A nanobody against an Actinomycetes transcriptional regulator

The starting design is a 114-residue nanobody that sits against helices, loops and a short strand of its target, a transcriptional regulator from Actinomycetes, using all three CDR loops and part of its framework. All structures and binding changes described here come from computational prediction, and none is measured in the lab.

Target sequence: MAADEPRPAPPGAGYAANRPYFVADTLDDLHGPTSGVVHLDARLDWSGEPVYDLDDPIELAYLYEVVLREGSRHEEFARWLDRPTLIRLWPTLFLPARVRALWERTFPVLAHEAPRTAAAG

Starting design: QVQLVESGGGLVQAEGSLRLSCLVSGDLILYGQLGWYRQAPGKQREFVARILSDTSKRYADSVRGRFTISKDNSKKTLYLQMGSLQPEDTAVYYCRLIPFGDYWGQGTQVTVSS

A model of the two together, with the target as the first chain:
């Protein structure tokens, strides 16, 4: 047999549930880039290819998802997120439930949007 | 729970081709970054390719032009089409789902003979 039975990947809920999540101090400082090609910090993106084209809506949303999950300091959120863009994208971002809850509790403007997409558990 | 199941590996002659598949159980193929990584004996695991969408694909320099990553969301399957294979491509190939946890498959062996 060339391969054993597939083993389950570590549960996504385990990783998401077992780490701390953080929130910006204020949305008013969020003036990050809104277009063009950017290079995300290696601390935030462990894919090995941290290059994103913000003019591609899918790459823009993904960068926001990464920053929101992996950011640990106000300065990181302020560097990469733009307030109007964050508010516009928020309903469609795929985020761990704890991240979505934390940010919506802290910034009620985010909770005014249409029903959000599925979130990891 | 999420499981990743690689298949399609095997023994192939240099300059040959293989297509690897990774079946993603659950709903997560629509989210996050899907990618392929490989590890040759005695070496560190290295990035091969990743995909966010049909227009957002990235490749390691060592495979650019020879390998193509793709996915089929309806079949919940990630693919790696490997062409112009060389002995240096011999490795265990892993699919990976980032983020939402760091999910890896068990790997599929690719062996390229000279």

Numbering is sequential along each chain and follows no antibody scheme. In CDR2, binder Thr55, Ser56 and Arg58 face an acidic patch of target Glu49, Asp56 and Glu59. Binder Leu28, Tyr31 and Phe100 gather around target Phe94, while binder Gln33 and Leu52 rest on target Tyr62. Binder Ile98 lies against target Trp46 and Ser47.

Trial 1 puts histidine in place of Arg58 in CDR2 and is computed to be unfavorable. The arginine forms a salt bridge with target Glu59, lies against Glu49 and hydrogen-bonds to the Val51 backbone. The variant has no reliable pose, but a shorter, mostly neutral histidine probably cannot maintain these links.

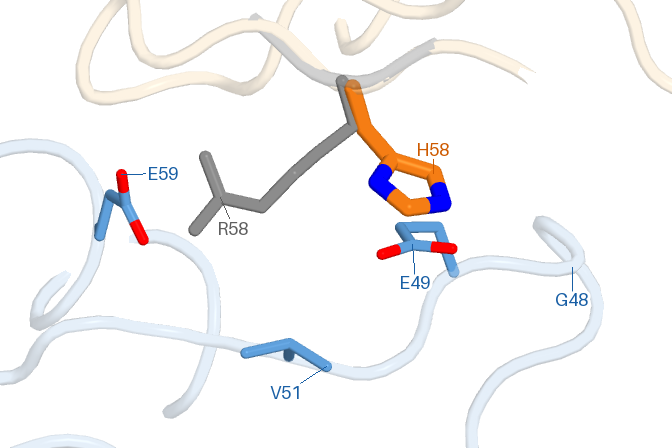
Histidine in place of Arg58, overlaid on the earlier pose near target Glu49, Val51 and Glu59, with the old side chain gray, the new one orange and target residues blue. In every panel, a dashed line is a polar contact in that particular model; the description keeps to bonds found in a majority of the models.

In trial 2, valine in place of Thr55 in CDR2 is expected to hurt. Threonine hydrogen-bonds to target Asp56, and valine has a similar shape without the hydroxyl. Losing that bond is a plausible cost, although the variant cannot be placed with confidence.

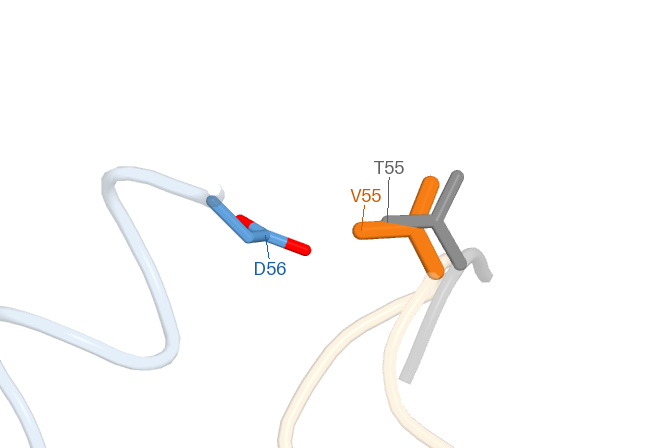
Valine in place of Thr55, overlaid on the earlier pose beside target Asp56.

Trial 3, serine in place of Thr55, is computed to be unfavorable and leaves the pose uncertain. Serine could in principle still bond to target Asp56, so a hydroxyl alone seems insufficient. Threonine's branch may help orient that group or shape the loop.

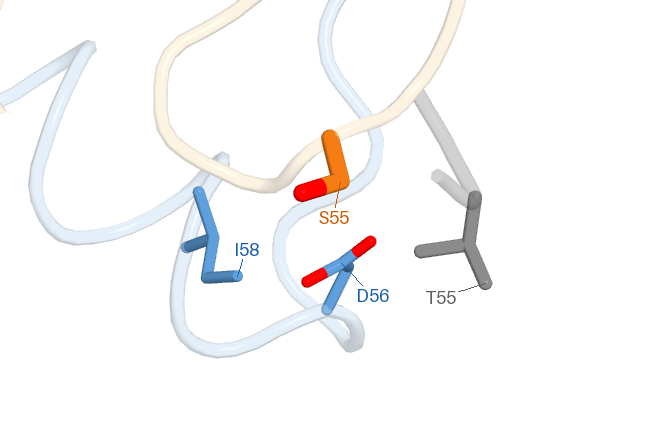
Serine in place of Thr55, overlaid on the earlier pose near target Asp56 and Ile58.

Leucine in place of Ser56 in CDR2, trial 4, is expected to hurt. Serine touches target Glu59 and hydrogen-bonds to it. No dependable pose emerges for leucine, which would bring nonpolar bulk toward a carboxylate that favors polar partners.

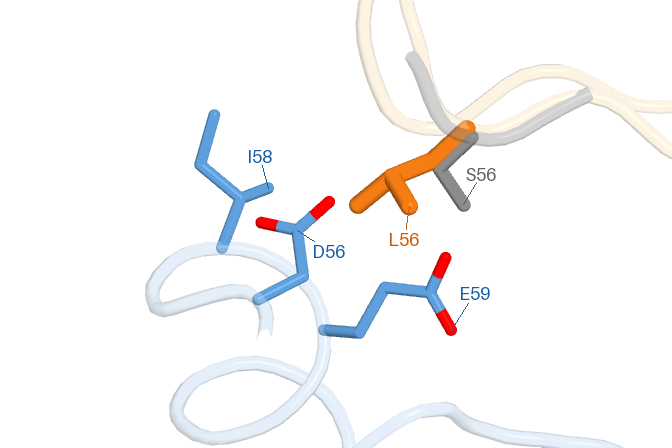
Leucine in place of Ser56, overlaid on the earlier pose near target Asp56, Ile58 and Glu59.

Trial 5 tries lysine in place of Ser56, and the computed effect is unfavorable. Positive charge might seem suited to target Glu59, yet the binder's placement becomes uncertain. Together with leucine, this suggests that the position needs serine's small size.

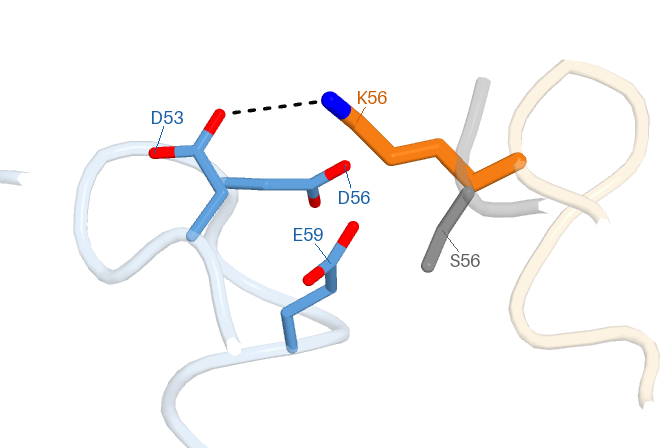
Lysine in place of Ser56, with target Asp53, Asp56 and Glu59.

With glutamate in place of Arg58, trial 6 is expected to hurt. Its contacts cannot be assigned reliably, but reversing the charge would remove the salt bridge to target Glu59 and probably repel both that residue and Glu49.

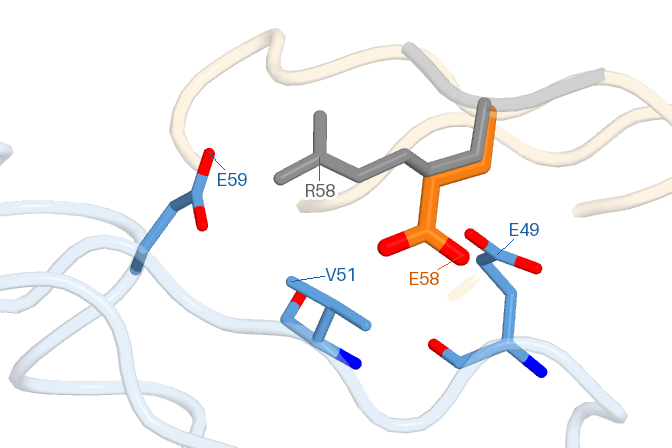
Glutamate in place of Arg58, overlaid on the earlier pose near target Glu49, Val51 and Glu59.

Trial 7 puts glutamine in place of Tyr31 in CDR1 and is computed to be roughly neutral. Tyrosine leans on target Phe94, whereas glutamine finds no lasting partner, and binder Arg58 also loses its bond to the target Val51 backbone. Neither contact appears essential. The starting design remains the current lead.

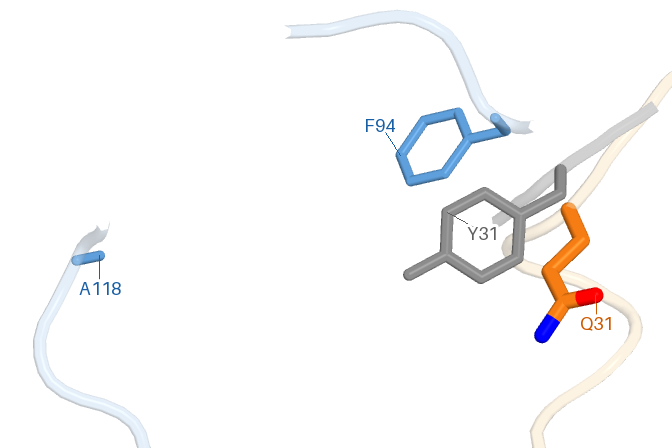
Glutamine in place of Tyr31, with target Phe94 and Ala118.

In trial 8, asparagine in place of Pro99 in CDR3 is computed to be strongly favorable. Proline only grazes target Arg69, while the new residue hydrogen-bonds to it through its own backbone. Removing proline's ring may let the loop adopt the shape this bond needs. Elsewhere, binder Arg58 gains contact with target Val51, and binder Tyr103 leaves target Ala9 and Pro10. This variant becomes the current lead.

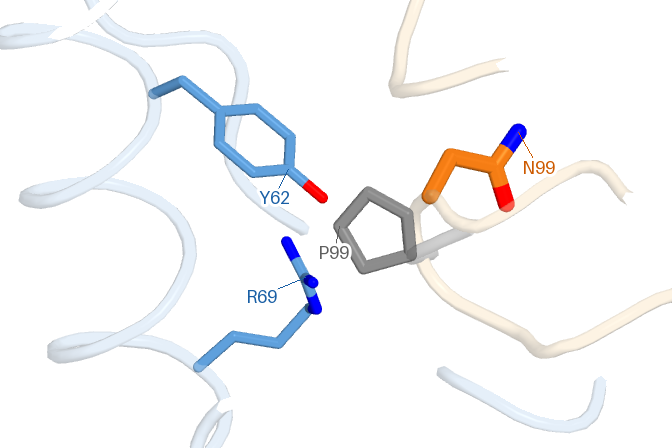
Asparagine in place of Pro99, with target Tyr62 and Arg69.

Arginine in place of Tyr31, trial 9, is expected to help. It preserves the contact with target Phe94 and adds a salt bridge to Glu65. A long side chain with a charged tip can serve both an aromatic and an acidic neighbor, which may explain its advantage over tyrosine and glutamine. The mutation is carried forward.

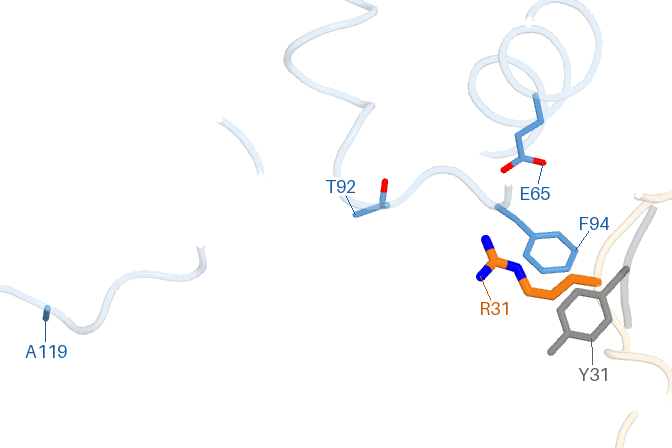
Arginine in place of Tyr31, with target Glu65, Thr92 and Phe94.

Trial 10 combines leucine in place of Gln33 in CDR1 with aspartate in place of Gly101 in CDR3, and the pair is computed to be favorable. Leucine stays against target Tyr62 but gives up glutamine's hydrogen bond to it. Where glycine only brushes target Tyr15 and Trp46, aspartate settles against Tyr15 and Ala16 and hydrogen-bonds to their backbone. A carboxylate suits exposed amide groups at the start of a helix, although neither mutation can be credited separately. Both join the current lead.

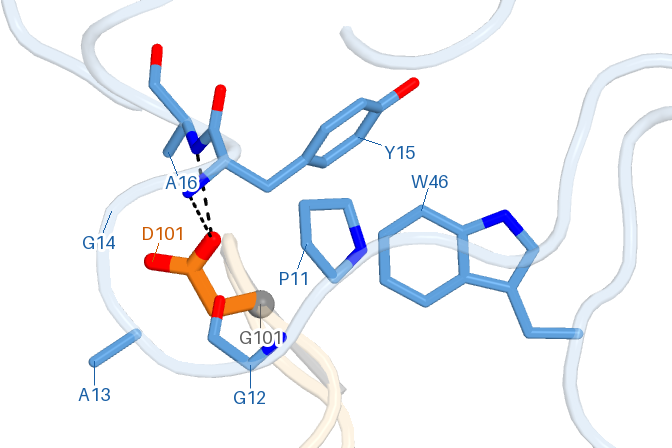
Aspartate in place of Gly101, with target Gly14, Tyr15, Ala16 and Trp46.

Trial 11 tests serine in place of Thr55 on this background, where it is expected to hurt badly. Threonine now makes only marginal contact with target Asp56, yet the variant has no trustworthy pose. Direct contacts do not explain so large an effect, and a role in loop shape is possible.

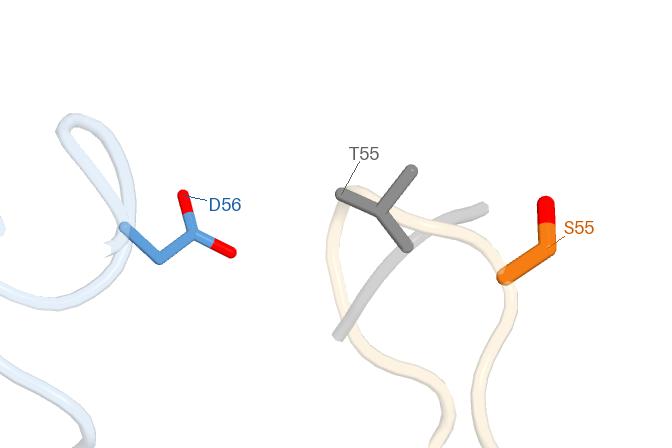
Serine in place of Thr55, with target Asp56.

In trial 12, asparagine in place of Arg96 in CDR3 is computed to be strongly unfavorable. Arginine hydrogen-bonds to the backbone of target Trp46. The shorter asparagine holds no consistent contact and the binder docks differently, suggesting that arginine helps fix its orientation.

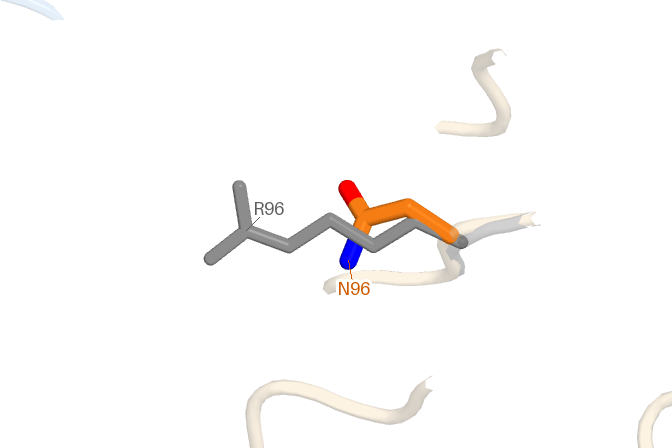
Asparagine in place of Arg96, with the old binder overlaid on the new pose and no target residue near enough to draw.

Trial 13 pairs tyrosine in place of Arg31 with arginine in place of Ile98 in CDR3, a combination expected to hurt. Tyrosine keeps the contact with target Phe94 but lacks the bond to the target Thr92 backbone that Arg31 makes in the current lead. Binder Arg98 still touches target Trp46, loses Ser47 and gains a salt bridge to Glu70, while coming close to the like charge of Arg69. Repulsion may outweigh the new bridge, but the two mutations' effects cannot be separated.

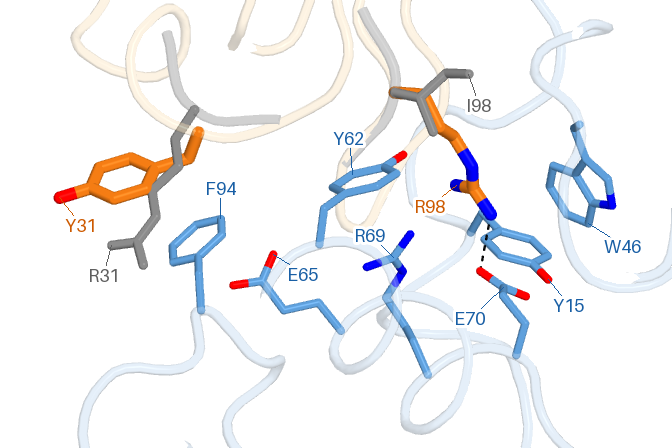
Tyrosine in place of Arg31 and arginine in place of Ile98, with target Trp46, Arg69, Glu70 and Phe94.

Lysine in place of Arg50 in CDR2 and isoleucine in place of Asn99 make up trial 14, which is computed to be unfavorable. Lysine retains hydrogen bonds to target Ser47 and the Glu49 backbone, but loses the bond to the Val51 backbone and the contact with Tyr52. Isoleucine touches target Phe94 and lacks the backbone bond to Arg69. Binder Ser56 also switches its bond from target Glu59 to Asp56. The net loss of hydrogen bonds may be the cause, with either mutation contributing.

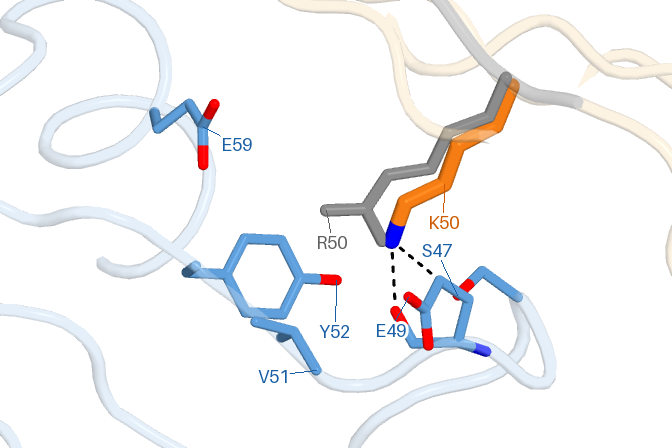
Lysine in place of Arg50, with target Ser47, Glu49, Val51 and Tyr52.

Trial 15, histidine in place of Leu52 in CDR2, is expected to hurt severely. Both side chains lie against target Glu59 and Tyr62, although binder Arg50 loses contact with target Tyr52 and binder Ser53 with target Ile58. These modest shifts do not clearly explain the result. A flat, polar ring may simply fit this surface less well than leucine.

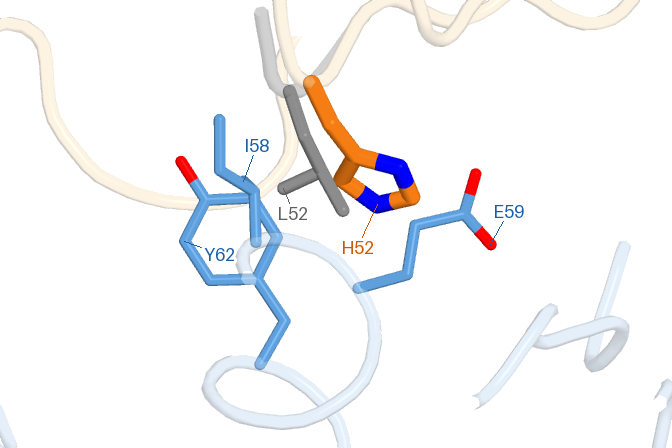
Histidine in place of Leu52, with target Ile58, Glu59 and Tyr62.

In trial 16, histidine in place of Asp102 in CDR3 is expected to make little difference. Either residue rests on target Trp46, so the negative charge appears dispensable. Binder Arg50 again parts from target Tyr52, while a few contacts form elsewhere, including a bond from binder Thr55 to target Asp56. The current lead keeps its aspartate.

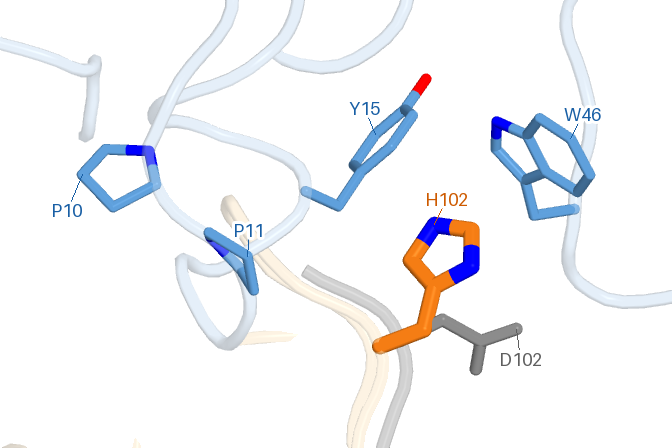
Histidine in place of Asp102, with target Pro10, Pro11, Tyr15 and Trp46.

Trial 17 puts arginine in place of Ser56 and is computed to be highly unfavorable. The hydroxyl that bonds to target Glu59 is removed, and no reliable pose results. As with leucine and lysine, crowding is a likely reason, despite the acidic surroundings.

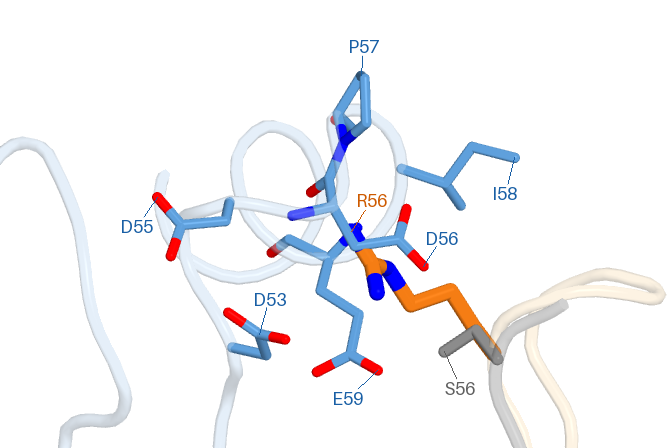
Arginine in place of Ser56, overlaid on the earlier pose near target Asp53, Asp55, Asp56 and Glu59.

Tryptophan in place of Asp101, trial 18, is expected to hurt. It touches target Ala16 but forfeits aspartate's bonds to the Tyr15 and Ala16 backbone, and binder Arg31 loses its bond to target Thr92. This site seems to value a hydrogen-bond acceptor above a large surface.

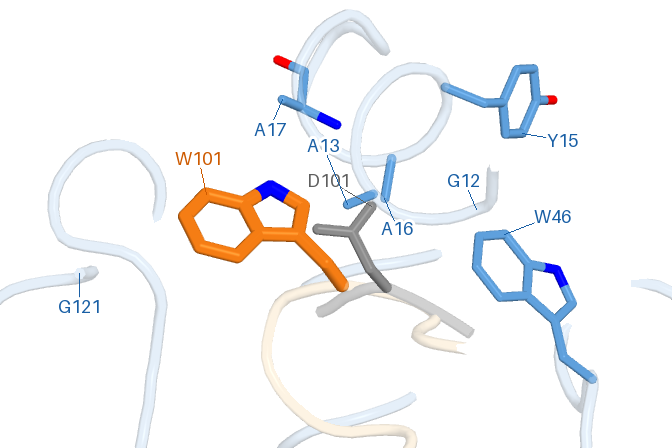
Tryptophan in place of Asp101, with target Tyr15, Ala16 and Trp46.

The best design overall is that of trial 10, which carries Arg31, Leu33, Asn99 and Asp101. It is computed to be far more favorable than the start, and its interface is predicted with confidence.

Final design: QVQLVESGGGLVQAEGSLRLSCLVSGDLILRGLLGWYRQAPGKQREFVARILSDTSKRYADSVRGRFTISKDNSKKTLYLQMGSLQPEDTAVYYCRLINFDDYWGQGTQVTVSS

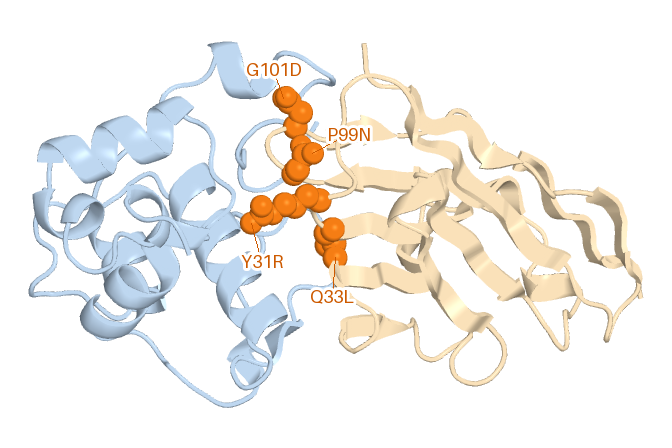
The whole final complex, with the target pale blue, the binder pale orange and side chains that differ from the start as orange spheres.

Against this target, the predictions favor a CDR2 with arginine at binder positions 50 and 58, reaching the stretch from target Ser47 to Tyr52, with Arg58 finally paired with target Glu49. They also favor a nonpolar Leu52, a branched, hydroxyl-bearing Thr55 and a small, polar Ser56 in that loop. In CDR1, arginine suits position 31 beside target Phe94, and leucine is accommodated at 33 against target Tyr62.

In CDR3, the preferred pattern is Arg96 and Ile98 at target Trp46, a backbone at 99 free to bond to target Arg69, and a carboxylate at 101 facing the backbone of target Tyr15 and Ala16. Binder Phe100 and framework Tyr37 and Phe47 also line the interface but are untested, and position 102 tolerates histidine. The predictions argue against bulk at binder positions 56 and 101, histidine at 52, shorter residues at 58 and 96, and possibly positive charge at 98, next to target Arg69.